A tyrosine in a loop of signal peptidase I from Actinomycetes stands at the heart of this binding site, with side chains from two helices of an 88-residue minibinder gathered around it. All structures here are predictions, and every change in binding is a computational model's judgment of them, not a measurement.

Target: MRLLDHPRVSTGNAGDGQFDAHRGWFIGPYWAQDAGLRSTKDIEVKWSSHVAGAERAPAAAYQNFVSLAVLVTGTFRFTFPGEALDEVLLRERGDYVIYGPEVPHSWKAVEDSIVITVRWPG

Starting binder: SRLTMSELYDAIVAAVKEAGEQGGKGMVINYLKLMFGDVLSDDDIKELSNISLEKNADDLVDILFEKLDDERLREFYDFLKRVFGDDV

Computed backbone of the complex, before any changes:
């Protein structure tokens, strides 16, 4: 992807290898200032690829963040241990789940999947 | 329920070491500078940048416990969990 030479507009590909050192988090407060608009305290955005069977274990909870996961491709399952809630299955492009601060969650890629994760203060 | 400050210290040390093992030092230092630059001086950031996360996580966390209040320490732990806590 060729980046624009423009002071207020930039472009790229979220799956680019340059983001591997940031574990797919291409926007957030862990980019140096020369990343421009991608270096920000306001929001964190991750583009991630998961092979079938990949999972988050153990479950996690974040005390100050709303989390959104949007399915780009594949099939992706979320579970919410300790909540009286069945699993949530993301199976079509654009399916999403959103959950609030302190909600314990885990996930599993049912098949090779690509997911966008967005987090912001709740 | 919230971790006690003693439990939080131990949790942060382990999480910092894990972040270092994942090659995340640059992310950690950038986060500290951007989010806590109001309380961490440029000299503080330089000192933190010279610490091995894998070998000397406790040295880094000792500095943070001296400089950051309880709520900032909890925000830092939360950051480590959400960025470095994935298994894949």
């Amino acid at each position: 992807m060729r980046l624009l030479d423009h002071p207020r507009v930039s472009t790229g590909n979220a799956g680019d290898g340059q983001f591997d050192a940031h574990r797919g988090w291409f926007i957030g407060p862990y980019w140096a200032q020369d990343a421009g608009l991608r270096s920000t305290k306001d929001i964190e955005v991750k583009w991630s690829s998961h092979v079938a069977g990949a999972e988050r274990a153990p479950a996690a909870a974040y005390q100050n963040f709303v989390s959104l996961a949007v399915l780009v491709t594949g099939t992706f399952r979320f579970t919410f241990p300790g909540e009286a809630l069945d699993e949530v299955l993301l199976r079509e492009r654009g399916d999403y789940v959103i959950y609030g601060p302190e909600v314990p969650h885990s996930w599993k890629a049912v098949e090779d999947s690509i997911v966008i994760t967005v987090r912001w203060p709740g | 329920s919230r971790l006690t400050m003693s439990e939080l210290y131990d949790a942060i040390v382990a999480a910092v070491k894990e972040a270092g093992e994942q090659g995340g030092k640059g992310m950690v230092i950038n986060y500290l500078k951007l989010m806590f630059g109001d309380v961490l001086s440029d000299d503080d950031i330089k000192e933190l940048s010279n610490i091995s996360l894998e070998k000397n996580a406790d040295d880094l966390v000792d500095i943070l416990f001296e400089k950051l209040d309880d709520e900032r320490l909890r925000e830092f732990y939360d950051f480590l969990k959400r960025v470095f806590g994935d298994d894949v």

That tyrosine is the target's Tyr30. The binder's second helix lies along its loop, the fifth helix reaches across to target Tyr62, and the tail runs past target Arg56 to Trp107. Substitutions are always in the binder, and the starting design serves as the current lead until displaced.

Changing arginine 82 to methionine, in the fifth helix, seems to hurt predicted binding severely. The arginine packs against target Tyr62 and Phe65 and forms a salt bridge with Glu44. Methionine is similarly long and flexible but uncharged, and no reliable bound arrangement emerges. The charge pair probably helps to locate the helix.

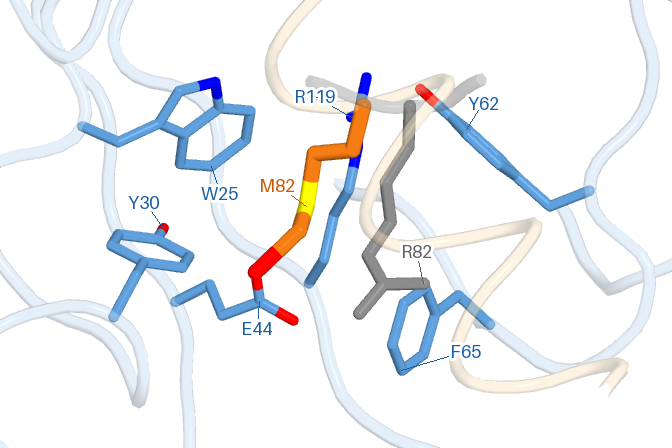
Arginine 82 to methionine near target Glu44, Tyr62 and Phe65, with the old side chain gray, the new one orange and target residues blue. These views use one predicted model apiece and draw its polar contacts as dashes; only those that persist from model to model count as bonds in the text.

For arginine 82 to tyrosine with valine 88 to phenylalanine, the model reports greatly impaired binding. Again the binder cannot be placed with confidence. Tyrosine cannot reproduce the salt bridge to target Glu44, and phenylalanine adds bulk where the terminal valine rests on target Trp107. Either could be responsible.

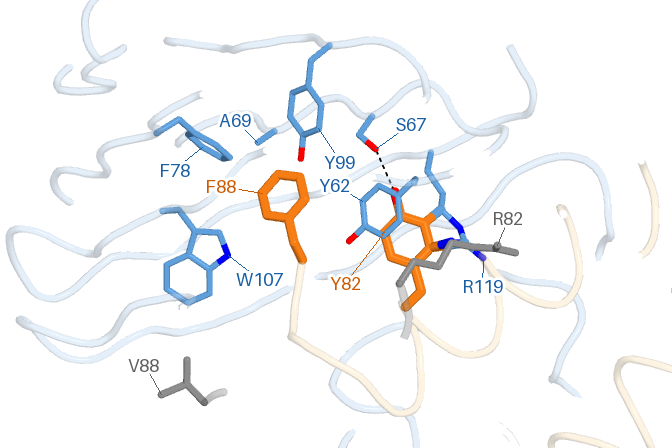
Arginine 82 to tyrosine and valine 88 to phenylalanine, with target Tyr62, Phe78, Trp107 and Arg119.

The variant combining methionine 27 to threonine and phenylalanine 79 to leucine is predicted to be less able to bind. In the second helix, threonine keeps methionine's contacts with target His22 and Tyr30 and adds a hydrogen bond to His22. Leucine, in the fifth, still touches Tyr30. The contacts do not explain the decline, though smaller side chains may cover that ring less well.

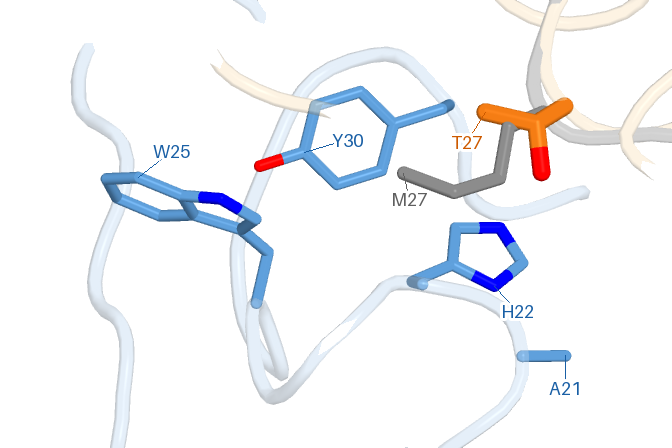
Methionine 27 to threonine, beside target His22 and Tyr30.

Aspartate 78 to isoleucine with aspartate 87 to asparagine is computed to be strongly unfavorable. From the fifth helix, Asp78 packs on target Tyr62 and hydrogen-bonds to the backbone of Gln63; isoleucine, with no polar group, merely leans on Gln63. Binder Val83 also loses target Tyr30. Tail residue 87 makes only glancing contacts in either form, so position 78 is the likelier cause, though the pair cannot be separated.

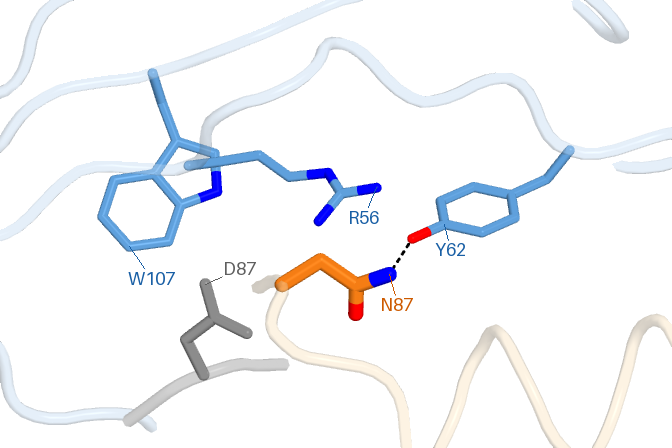
Aspartate 87 to asparagine near target Arg56, Tyr62 and Trp107, with the old binder laid onto the new pose.

Predicted binding after lysine 81 to glutamine remains comparable. The lysine, also in the fifth helix, lies against target Tyr62, which the shorter glutamine only brushes. That contact appears to contribute little, and the substitution is not retained.

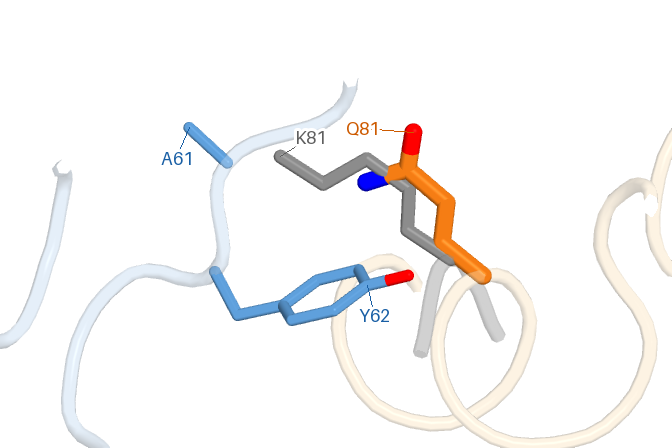
Lysine 81 to glutamine, beside target Ala61 and Tyr62.

With glutamate 75 to lysine and arginine 82 to isoleucine in place, modelled binding falls. Position 75 only grazes target Asn64, whichever charge it carries. Isoleucine 82 packs among target Trp25, Tyr62, Phe65 and Arg119, and its backbone hydrogen-bonds to Trp25, but the Glu44 salt bridge is gone. Hydrophobic packing seems an incomplete replacement, even with new hydrogen bonds from binder Asp78 and Asp87.

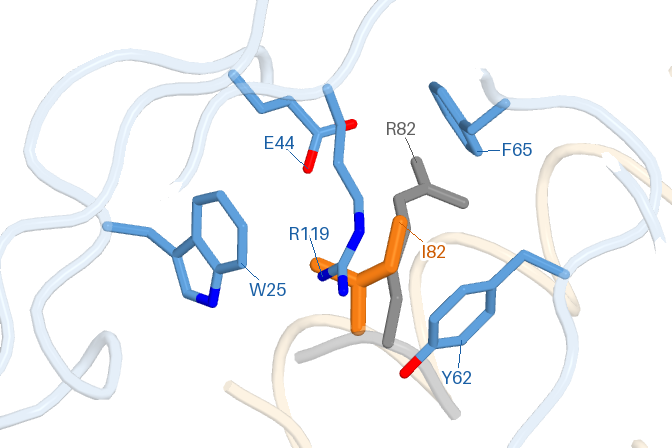
Arginine 82 to isoleucine among target Trp25, Glu44, Tyr62, Phe65 and Arg119.

Leucine 34 to phenylalanine, in the second helix, seems not to matter for predicted binding. The ring keeps leucine's contacts with target Pro29 and Lys41 and extends to Ser39 and Thr40. Hydrogen bonds form elsewhere, while that between binder Gln22 and target Arg23 disappears. This patch apparently accepts extra bulk without rewarding it, and leucine stays.

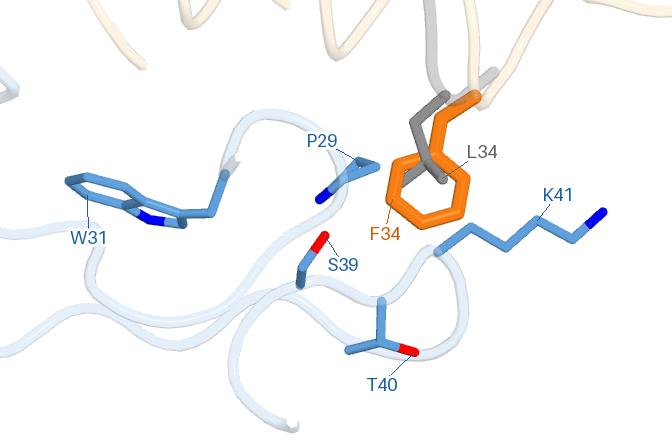
Leucine 34 to phenylalanine, against target Pro29, Ser39, Thr40 and Lys41.

For glycine 85 to glutamate, in the tail, the model reports improved binding. Glycine meets target Arg56 only through a backbone hydrogen bond, whereas glutamate lies along the arginine and forms a salt bridge with it. Binder Asp86 now pairs with target Arg23, Asp87 packs on Arg56, and binder Arg2 hydrogen-bonds to target Gln63. An acidic tail plausibly suits this basic surface. The variant becomes the current lead.

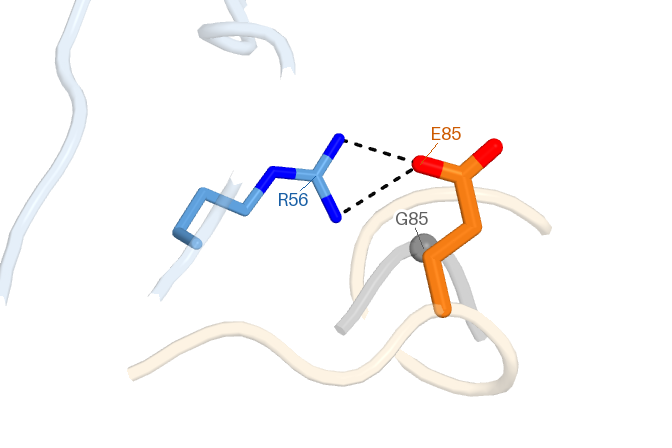
Glycine 85 to glutamate, beside target Arg56.

Serine 49 to leucine together with glutamate 85 to leucine is expected to leave the binder less able to bind. Position 49, in the third helix, has no lasting contact with the target either way. Leucine 85 gives up the salt bridge to target Arg56 for a backbone hydrogen bond, and binder Arg2 loses target Gln63. The missing charge is the likelier explanation.

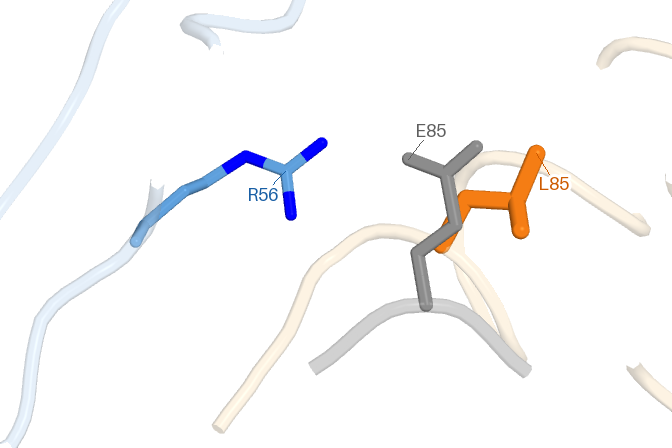
Glutamate 85 to leucine, next to target Arg56.

Arginine 2 to lysine with glutamate 85 to methionine is computed to be unfavorable. Near the binder's amino terminus, lysine fails to keep arginine's hydrogen bond to target Gln63. Methionine 85 leaves target Arg56 and only skims Arg23, while binder Asp86 switches its salt bridge from Arg23 to Arg56. The tail thus appears to neutralize less of the basic surface, although both substitutions may contribute.

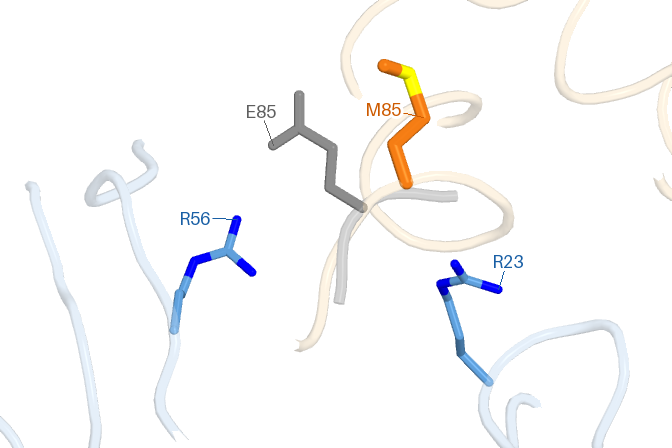
Glutamate 85 to methionine, with target Arg23 and Arg56.

Predicted binding after methionine 27 to proline and leucine 34 to methionine improves. Proline keeps contact with target His22 and exchanges Tyr30 for Ala21. Leucine 34, which in the current lead touches target Pro29 and Thr40, gives way to a methionine that also reaches Lys41. Proline may steady the early part of the second helix, and flexible methionine may follow the surface better, but neither can be credited alone. Both pass into the new current lead.

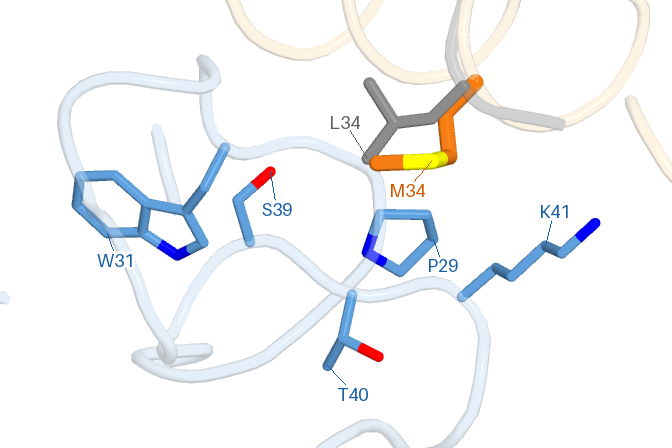
Leucine 34 to methionine, against target Pro29, Thr40 and Lys41.

With tyrosine 31 to isoleucine and valine 88 to phenylalanine in place, modelled binding falls sharply. No dependable complex is predicted. In the current lead, the second helix's Tyr31 packs on target Pro29 and Tyr30, while Val88 sits among target Phe76, Phe78 and Trp107, its backbone hydrogen-bonded to Arg119. Removing a ring from the first site or crowding one into the second could each be disruptive.

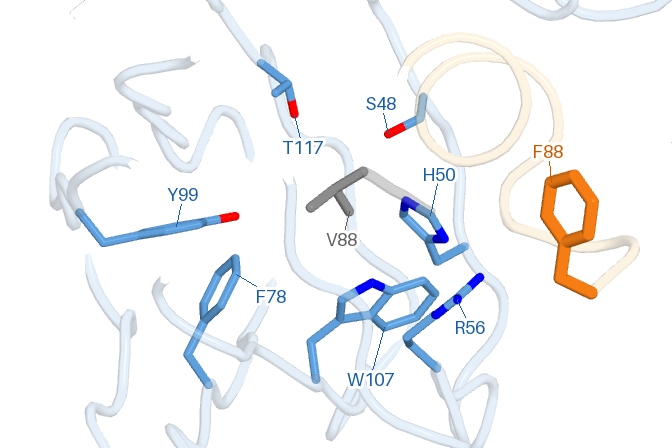
Valine 88 to phenylalanine near target Phe78, Tyr99 and Trp107, with the variant laid onto the earlier design's pose.

Glutamate 85 to arginine with valine 88 to alanine seems to hurt predicted binding. The reversed charge faces target Arg56, and only a backbone hydrogen bond replaces the salt bridge. Alanine leaves the aromatic pocket and hardly meets target Glu55 and Ala57, while binder Asp87 loses its hydrogen bond to target Trp107. Repulsion and an emptied pocket are both plausible causes.

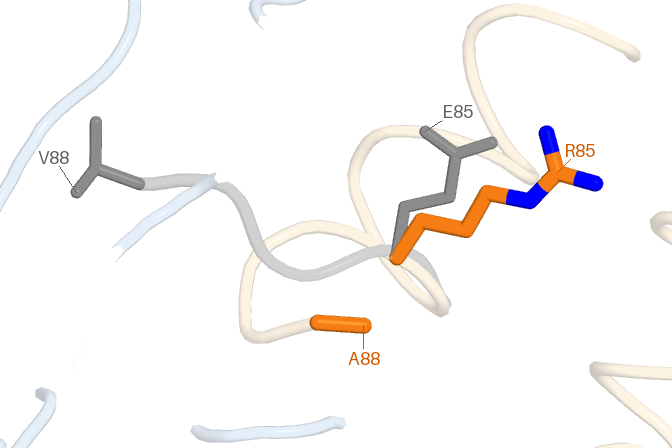
Valine 88 to alanine and glutamate 85 to arginine, with the old binder laid onto the new pose and no target residue near enough to draw.

For lysine 55 to serine, the model reports essentially unaltered binding. Neither side chain in this binder loop makes steady contact with the target, which fits the indifference. The current lead stands.

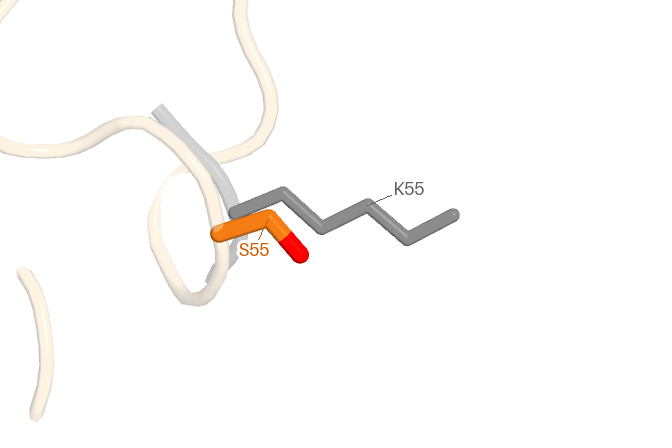
Lysine 55 to serine, with no target residue near enough to draw.

The variant with tyrosine 31 to valine and glutamate 85 to aspartate is predicted to be far less able to bind. Aspartate preserves the salt bridge to target Arg56, and valine still touches target Pro29 and Tyr30. However, binder Pro27 and Met35 lose target Ala21 and Lys41 respectively. A small, branched side chain at 31 may seat the second helix poorly, though the shorter acid could share the blame.

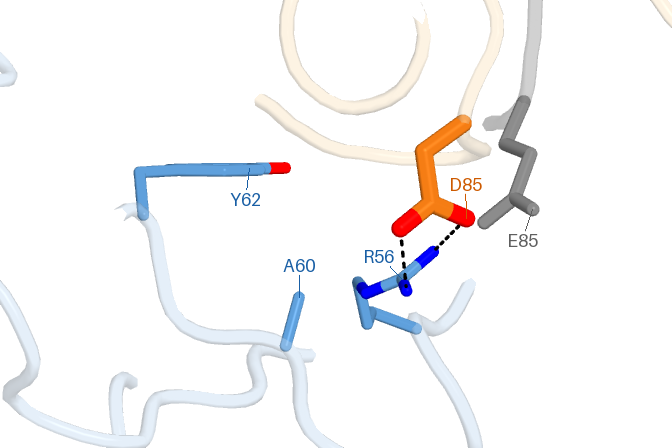
Glutamate 85 to aspartate, with target Arg56, Ala60 and Tyr62.

Glutamate 85 to leucine, on its own, is computed to be unfavorable. A backbone hydrogen bond again replaces the salt bridge to target Arg56. Binder Asp86 also loses its pairing with target Arg23, and Asp87 its packing on Arg56. The glutamate therefore appears to organize its neighbors as well as supplying a charge.

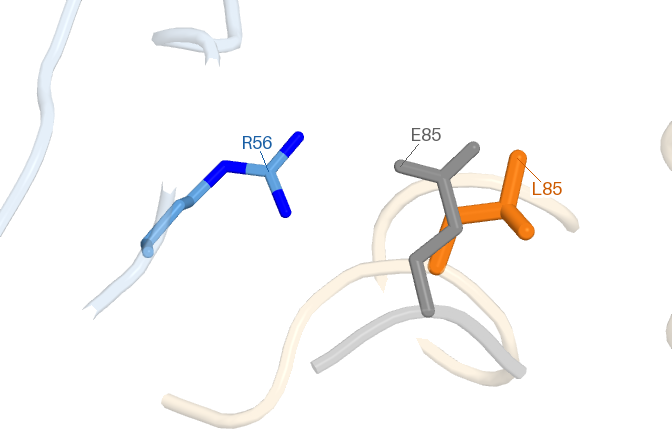
Glutamate 85 to leucine as a single substitution, beside target Arg56.

The best design carries glycine 85 to glutamate, methionine 27 to proline and leucine 34 to methionine. Its interface is confidently modelled, and it is predicted to bind far better than the start.

Final binder: SRLTMSELYDAIVAAVKEAGEQGGKGPVINYLKMMFGDVLSDDDIKELSNISLEKNADDLVDILFEKLDDERLREFYDFLKRVFEDDV

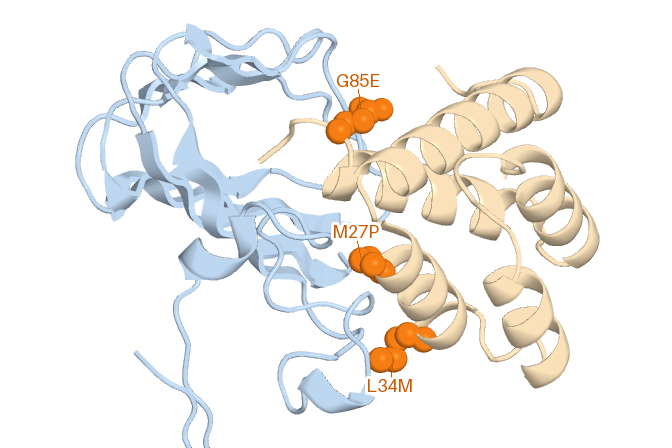
The final complex, with the target pale blue, the binder pale orange and the side chains that differ from the start as orange spheres.

Against this target, the predictions favor complementary charges combined with well-fitted packing. The clearest preferences are for arginine at binder position 82, pairing with target Glu44 beside Tyr62 and Phe65, and glutamate at 85, pairing with target Arg56. Aspartates at 86 and 87 extend the network to target Arg23 and Arg119. Hydrophobic replacements at 82 or 85 are best avoided.

On evidence from paired substitutions only, the predictions also favor tyrosine at 31 against target Pro29 and Tyr30, phenylalanine at 79 against Tyr30, and aspartate at 78 for the backbone of target Gln63. The same caution applies to proline at 27 with methionine at 34, and to valine at 88, where variants bearing either phenylalanine or alanine fare worse. Binder positions 55 and 81 appear tolerant, and added contacts alone, as with phenylalanine at 34, need not improve predicted binding.